# Shaping a minibinder's interface with an Aspergillus AA1-like protein

The target was an AA1-like domain-containing protein from Aspergillus.

Target sequence: MKPTTIATLLATAATAAAAASPVVLPRASGPFQLSDISAQVSTTTNTGSMYLIVVDTNEHDIATGCNVTWTPTPGLTPGTVVPCDYAAYALSFPDGLYADIADIYLVIETTAENILSESANITLDAAASDSPWICGGVEEGVGETKCEYDGFVDVVVGSGV

Starting binder sequence: NEEREKLRELFREFIKWAREEGLTKEFEELLKKLSPEEFEELFEKYKDASLEEIFKKIKEKVQ

Computed backbone of the complex, before any changes:
């Protein structure tokens, strides 16, 4: 019986099919749709959290929530991979993740053999003109920053490696 | 197209609902047991039902 359980990222990446099927179709022609993107950091408690929903328009619109928690100091090491709730999908942060959440570079990728090999990226930059990544302080004396994405966004999906 | 967008919205609302209800871990286990296609079929079939009823149907399918 083929397990539907997502293997660890390290254990399953290398053993997949050696040959393409006779019919080679474009693997990822639609976007990931991201929504409900939010992040918050407290420098007082040294805590960070981030959440988003990913919809894969190339996999029957399957959707997953993705949760990231980290300590802003020393931060999340660049390239750390965080599985989503459906672990066939994972996030990574090529520039790391720290206390300054107004500028985040985020990658979303598939990590399971039974899902199309897909990768997408987005920059969440509150300083960009008319940026939908909206950041602000929450409470005096707490040292908290909250950011939320206004609406949802389609991000271009490329083939994964 | 418009029907597809409504299905995506239903998926997103379901994910948000499950998170708010503290059901994410339970749903994560169900994700291991059904394919994306099977989830799509369930959401299509029960698209007019409440999110709680959709969750109940998903659990029934894996049993």
């Amino acid at each position: 019986m083929k397990p539907t359980t997502i293997a660890t990222l390290l254990a399953t990446a290398a053993t997949a099919a050696a040959a393409a099927s006779p019919v080679v179709l474009p693997r990822a022609s639609g976007p990931f749709q991201l929504s409900d993107i939010s992040a918050q950091v407290s420098t007082t408690t040294n805590t960070g959290s981030m959440y988003l929903i990913v919809v894969d328009t190339n996999e029957h619109d399957i959707a997953t929530g993705c949760n990231v928690t980290w300590t802003p100091t020393p931060g999340l090491t660049p390239g750390t991979v965080v599985p989503c709730d459906y672990a066939a999908y994972a996030l990574s942060f090529p520039d790391g993740l720290y206390a300054d959440i107004a500028d985040i570079y985020l990658v979303i990728e598939t990590t399971a053999e039974n899902i199309l090999s897909e990768s997408a990226n987005i920059t969440l930059d509150a300083a960009a003109s008319d940026s939908p990544w909206i950041c602000g302080g929450v409470e005096e004396g707490v040292g908290e920053t909250k950011c939320e994405y206004d609406g949802f966004v389609d991000v271009v999906v490329g083939s994964g490696v | 197209n418009e029907e597809r967008e409504k299905l995506r919205e239903l998926f997103r609302e379901f994910i948000k609902w499950a998170r708010e209800e503290g059901l994410t871990k339970e749903f994560e286990e169900l994700l291991k047991k059904l394919s994306p296609e099977e989830f799509e079929e369930l959401f299509e079939k029960y698209k007019d039902a409440s999110l709680e009823e959709i969750f109940k149907k998903i659990k029934e399918k894996v049993q």

All structures and binding changes described here were predicted by computer, and none was measured in the lab.

## The target's strands and flanking loops

Round 1 made the swap R12K in the binder's first helix, where the arginine had hydrogen-bonded to target Q33 and rested against target V55. With R12K introduced, predicted binding improved.

The lysine kept both contacts and also reached target I53. Elsewhere, binder F11 gained contact with target I62, while binder R4 lost a hydrogen bond to the backbone of target H60 and binder R8 lost touch with target T57. Lysine carries the same charge as arginine with a smaller tip, which may have let the helix settle better on the strands. This design became the reference, the one to be edited and compared against until a variant surpassed it.

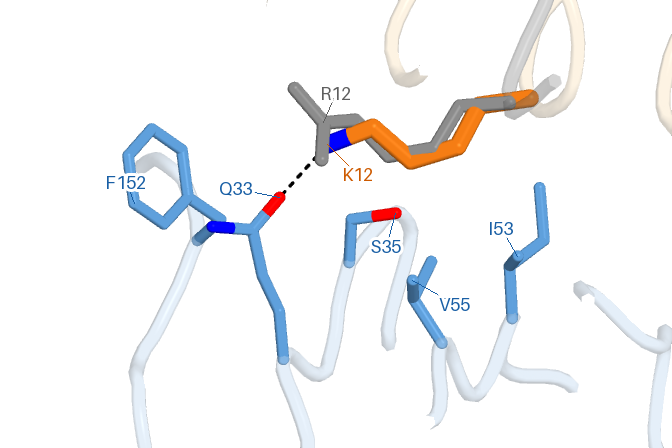
R12K is shown near target Q33, S35, I53 and V55, with the old side chain in gray, the new one in orange and target residues in blue. Here and below, any dashes link polar atoms that lie close in one sampled model; the description keeps to bonds found in a majority of the models.

Round 2 tried E28F in the second helix. The glutamate lay against target D85, putting two negative charges close together. The substitution sharply reduced predicted affinity.

The variant could not be placed reliably on the target, so there were no new contacts to interpret. Removing a repulsion can help, but a bulky, nonpolar ring was probably a poor neighbor for an aspartate that needs water or polar partners. The binder kept E28.

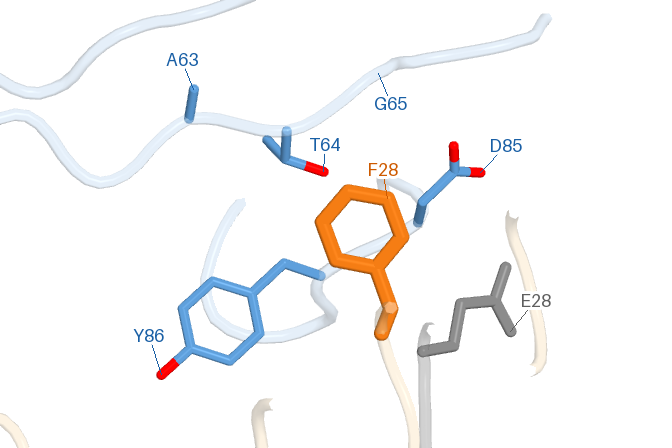
E28F is overlaid on the reference pose beside target T64, D85 and Y86.

Round 3 combined I15M, R19N and P36R. In the first helix, binder I15 sat against target I53, A63 and T64, and binder R19 lay on target Y51 while hydrogen-bonding to target N67. In the third helix, binder P36 met target E59, H60 and I62. Taken as a whole, I15M/R19N/P36R was predicted to bind far less tightly than the reference.

No dependable binding arrangement emerged. A branched hydrophobic residue, a long cation and a rigid proline had gone at once, so this round could not assign the loss to any of them. All three swaps were dropped.

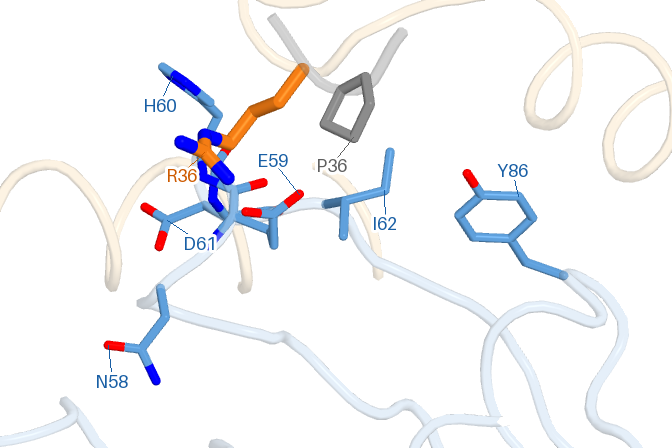
P36R is superimposed on the reference pose near target E59, H60 and I62.

## Around the target's D61 and Y51

Round 4 tested R4N near the start of the first helix, where the arginine formed a salt bridge with target D61. Engineering in R4N made the binder a much looser partner in the prediction.

Its position on the target became uncertain. Asparagine is neutral and much shorter than arginine, so the likely cost was the loss of that charge pair. The reference was unchanged.

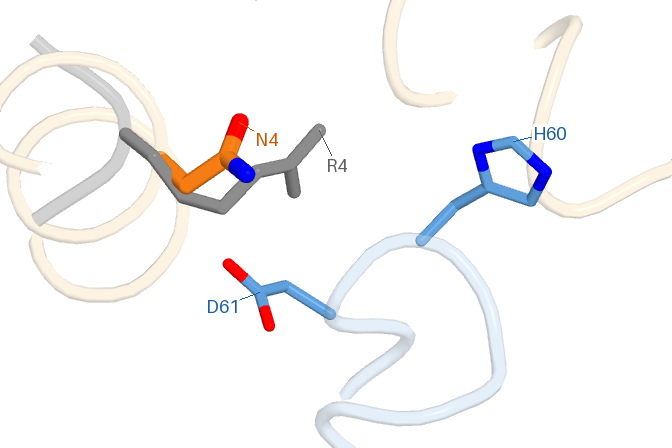
R4N is laid onto the reference pose next to target H60 and D61.

Round 5 made the swap R19H, replacing the arginine that leaned on target Y51 and hydrogen-bonded to target N67. In this case, modelled binding suffered.

The histidine still touched target Y51, but the bond to target N67 was gone. Binder K16 also lost its close packing against target D36 and I53, although binder R4 regained its hydrogen bond to the backbone of target H60. Histidine's ring seemed able to lie against the tyrosine while lacking arginine's reach. Binder R19 stayed.

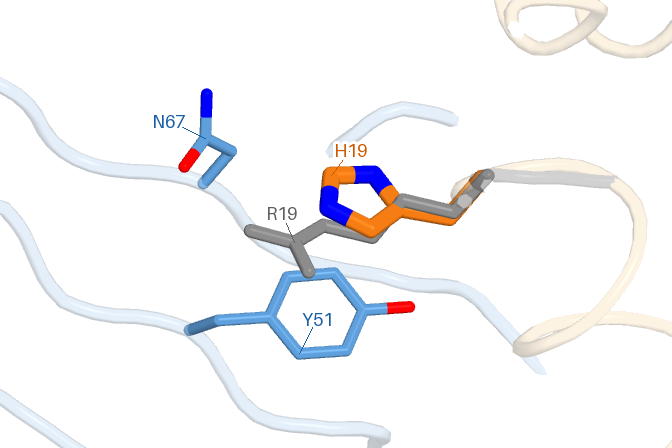
R19H appears with target Y51 and N67, with the old binder laid onto the new pose.

Round 6 tried R8L in the first helix. This arginine lay against target V55 and D61 and formed a salt bridge with the latter. Once leucine was introduced, predicted binding weakened greatly.

The calculation gave no trustworthy pose, and the swap was discarded. Leucine could in principle suit a valine neighbor, but it offers an aspartate neither charge nor hydrogen bonds. Hydrophobic contact alone was apparently not enough here.

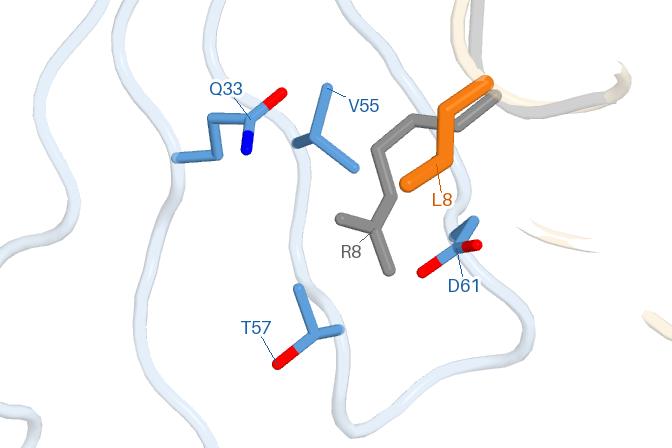
R8L is overlaid on the reference pose among target V55, T57 and D61.

Round 7 brought together F11E/R19Y/L31I. Binder F11, in the first helix, touched target I62 and A63, and binder R19 engaged target Y51 and N67. Binder L31, in the second helix, rested on target Y86. These substitutions greatly reduced computed affinity.

The complex was too uncertain to read, and none of the swaps was kept. One possibility is that the new glutamate brought an unwelcome negative charge near target D61, but its effect could not be separated from those of the other changes.

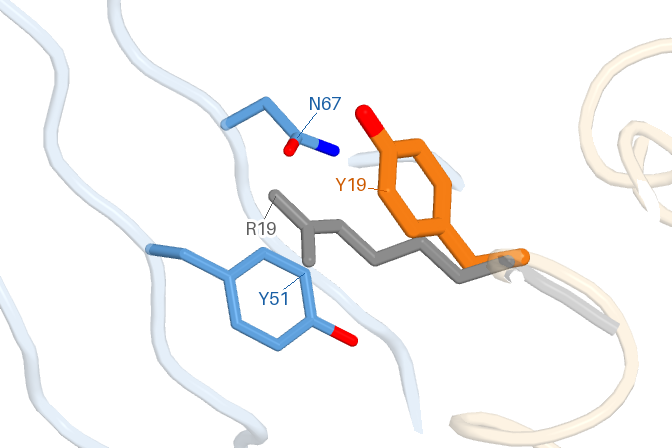
R19Y is set on the reference pose beside target Y51 and N67.

Round 8 tested R4K, exchanging the arginine paired with target D61 for another positive residue. Taken alone, R4K was expected to bind much less tightly than the reference.

The lysine only grazed target D61, the binder shifted on the surface, and binder P36 lost contact with target H60. Together with R4N, this suggested that the position needed more than a polar or positive side chain. Arginine reaches farther, and its flat guanidinium group can meet a carboxylate in ways that lysine's amine cannot. Binder R4 was retained.

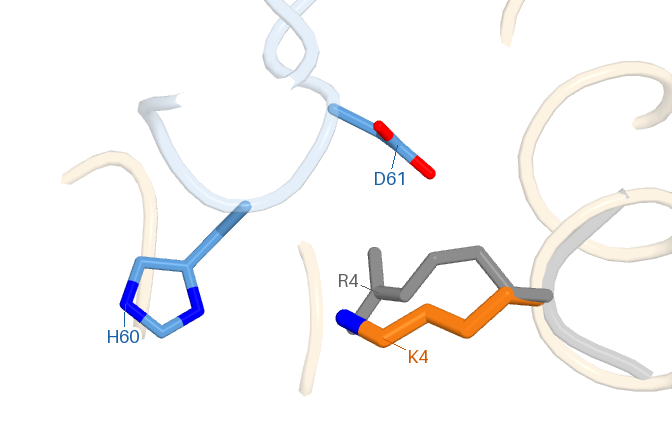
R4K is shown with target H60 and D61.

Round 9 made the swap R8T, at the arginine that spanned target V55 and D61. With threonine built in, the binder was predicted to be a far looser partner.

No clear docking position was found, and the reference stood. Threonine is short and uncharged, so it probably could not replace the salt bridge. Its branching close to the backbone also tends to be unfavorable in a helix.

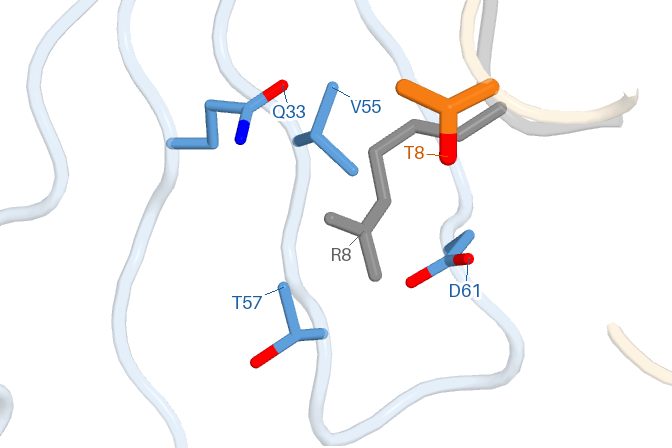
R8T is superimposed on the reference pose near target V55, T57 and D61.

Round 10 combined K12Y/R19T/E37H. Binder K12 hydrogen-bonded to target Q33 and lay across target I53 and V55, while binder R19 contacted target Y51 and N67. Binder E37, in the third helix, touched target H60. For this combination, predicted binding suffered badly.

The variant had no reliable placement and was set aside. A rigid tyrosine might have fitted poorly where the flexible lysine had been, or threonine might have fallen short of arginine's partners, but neither explanation was isolated.

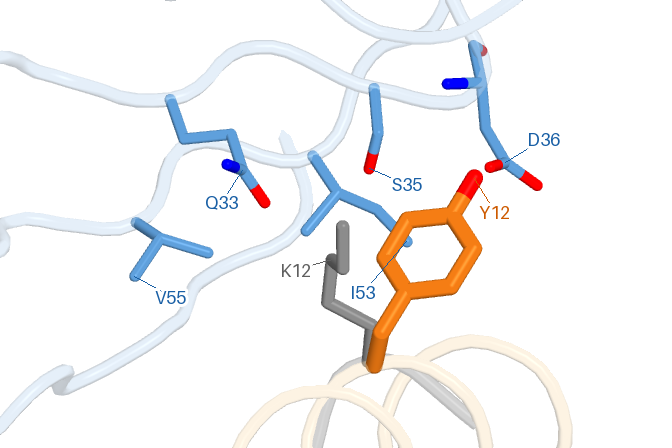
K12Y is laid onto the reference pose by target Q33, S35, I53 and V55.

Round 11 tried R8K, placing lysine where arginine had covered target V55 and paired with target D61. When R8K was introduced, computed binding weakened severely.

Even with the positive charge preserved, the bound arrangement was uncertain. As at binder position 4, the likely requirement was arginine's particular length and hydrogen-bonding geometry, so the arginine stayed. The same exchange had helped at binder position 12, where the partner was a neutral glutamine: how conservative a swap is depends on its surroundings.

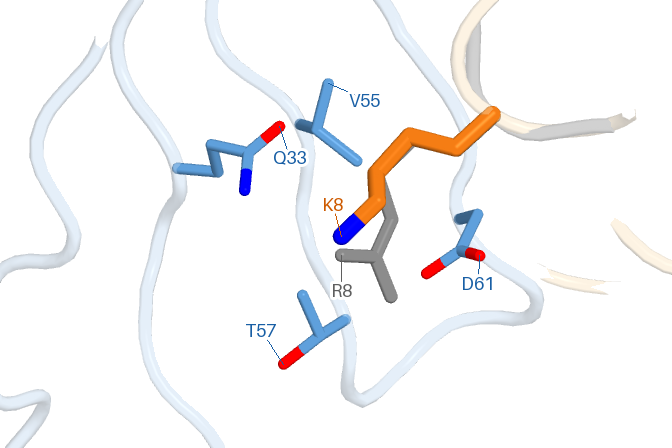
R8K is overlaid on the reference pose with target Q33, V55 and D61.

Round 12 tested R8M, again replacing the arginine that contacted target V55 and D61. The substitution cut predicted affinity by a wide margin.

It yielded no credible complex and was dropped. Methionine resembles arginine's long, flexible stem but lacks its charged head. With leucine, threonine and lysine also disfavored, the simplest inference was that the guanidinium group itself mattered.

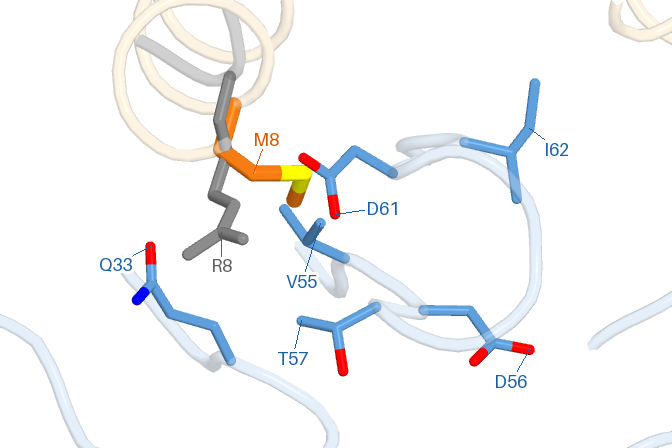
R8M is set on the reference pose among target V55, T57, D61 and I62.

## Around the target's I53 and D36

Round 13 examined I15M by itself. The isoleucine occupied a patch formed by target I53, A63 and T64. On its own, this variant was modelled as binding much less tightly than the reference.

Its pose could not be established. Both residues are hydrophobic, so shape was the probable issue: compact, branched isoleucine may have fitted the patch better than the longer, more mobile methionine. This swap could have been enough to account for round 3, though that did not show its companions there to be harmless. Binder I15 remained.

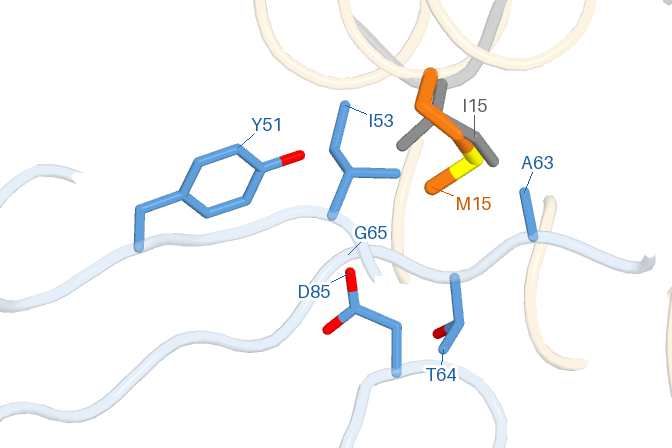
I15M is superimposed on the reference pose against target I53, A63 and T64.

Round 14 made the neighboring first-helix swaps I15T/K16G/R19L. Binder I15 covered target I53, A63 and T64, binder K16 touched target I53 and formed a salt bridge with target D36, and binder R19 met target Y51 and N67. With these engineered in, the binder became a much looser predicted partner.

No pose was secure enough to interpret, and the set was rejected. It shrank a hydrophobic side chain, removed positive charges and put glycine within a helix. Any of these could have contributed.

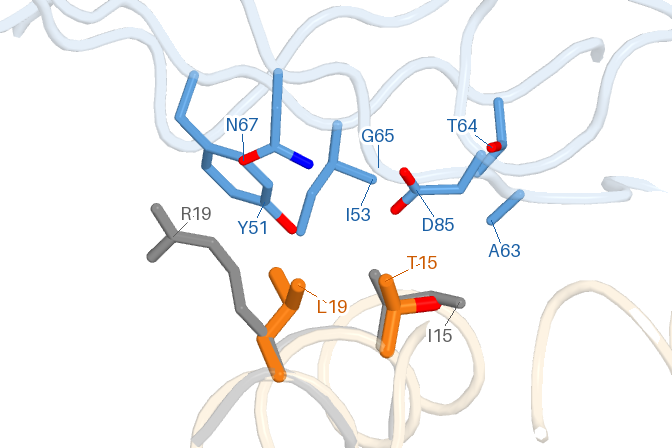
I15T and R19L are laid onto the reference pose near target Y51, I53, A63, T64 and N67.

Round 15 tried K16R. The lysine rested against target D36 and I53, forming a salt bridge with the aspartate. With this swap, predicted binding improved.

The arginine kept the salt bridge and the packing with target D36, though it no longer lay against target I53. Nearby, binder K12 gained a hydrogen bond to target S35. The benefit may have come from a better fit between guanidinium and carboxylate, from that neighboring bond, or from both. The design carrying R12K/K16R became the reference.

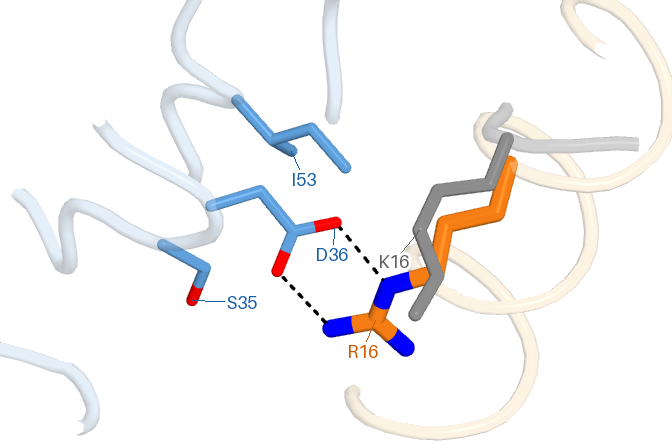
K16R is shown beside target S35, D36 and I53.

## Along the target's H60 to A63 stretch

Round 16 combined R8F/E9G/R19K in the first helix. Binder R8 contacted target V55 and paired with target D61, binder E9 only brushed target Q33, and binder R19 lay on target Y51. When these swaps were introduced, predicted binding fell steeply.

The binder could not be positioned with any certainty, so the reference was kept. Losing binder R8 was a plausible cause, given the single swaps at that position, but the glycine could also have loosened the helix, and R19K was never tested separately.

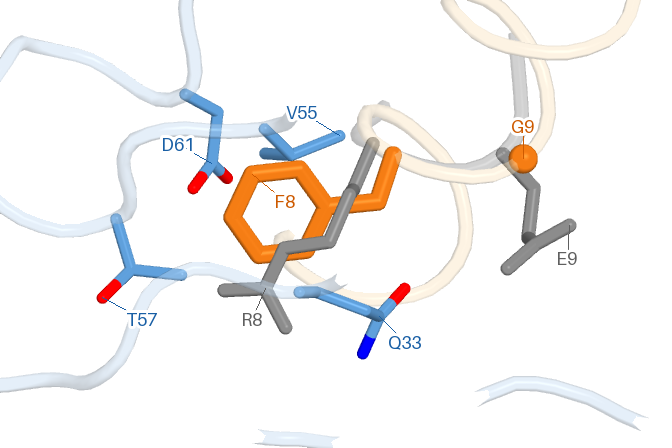
R8F and E9G are overlaid on the reference pose near target Q33, V55, T57 and D61.

Round 17 changed a residue in each helix with F11K/L31I/E40D. Binder F11 lay against target D61, I62 and A63, binder L31 touched target Y86, and binder E40 both touched and hydrogen-bonded to target H60. Together, the substitutions enhanced predicted affinity.

Binder K11 gave up the ring's contacts with target I62 and A63, but stayed against target D61 and hydrogen-bonded to the backbone of target H60 and D61. Binder I31 kept contact with target Y86 and added target I62. The shorter binder D40 still touched target H60, without the hydrogen bond.

Lysine's amine plausibly suited the backbone oxygens of this acidic region, while isoleucine may have replaced some of the lost hydrophobic packing. No single swap could be credited, and L31I had also been part of the disfavored set in round 7. All three were carried forward.

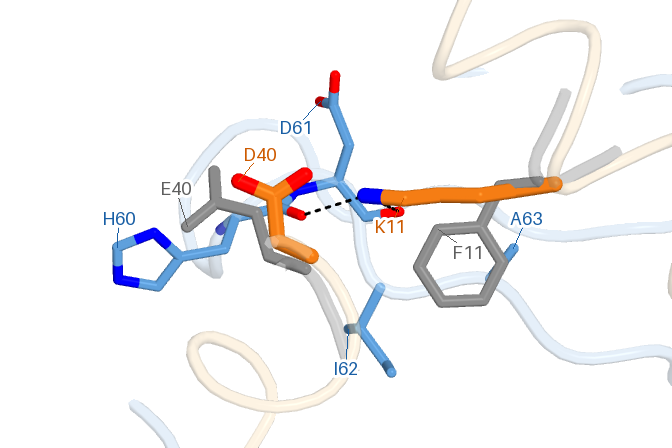
F11K and E40D are shown with target H60, D61, I62 and A63.

## The whole interface

The best design overall was R12K/K16R with F11K/L31I/E40D added. It was predicted to bind far better than the starting binder, and its interface was modelled with confidence.

Final binder sequence: NEEREKLRELKKEFIRWAREEGLTKEFEELIKKLSPEEFDELFEKYKDASLEEIFKKIKEKVQ

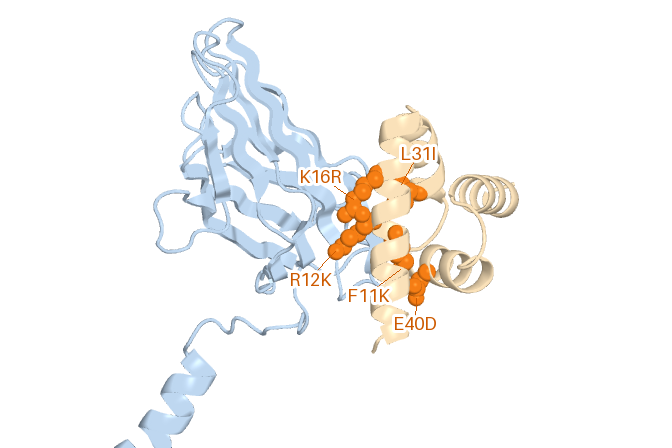
The final complex is shown with the target in pale blue, the binder in pale orange and the side chains that differ from the start as orange spheres.

The predictions favored a first helix that presented positive side chains to the target's acidic and polar groups, with a specific choice at each site. Arginine was preferred at binder positions 4 and 8, facing target D61, and at position 16, facing target D36. Lysine was preferred at binder position 12, where its stem crossed target I53 and V55 and its tip bonded to target Q33 and S35. On the same helix, binder I15 supplied a branched hydrophobic fit to target I53, A63 and T64, and binder R19 fared better than histidine beside target Y51.

Around target H60, I62 and Y86, the predictions favored binder K11, I31 and D40 as a group, pairing backbone hydrogen bonds with nearby packing. Binder P36, E37 and F39 also lined this region, though their individual importance was not established.

The changes to avoid, by these predictions, were replacing either arginine at target D61, even with lysine, exchanging binder I15 for methionine, and putting phenylalanine at binder position 28 beside target D85. Matching charge or hydrophobicity alone was not enough: the modelled target also appeared to select for each side chain's reach and shape.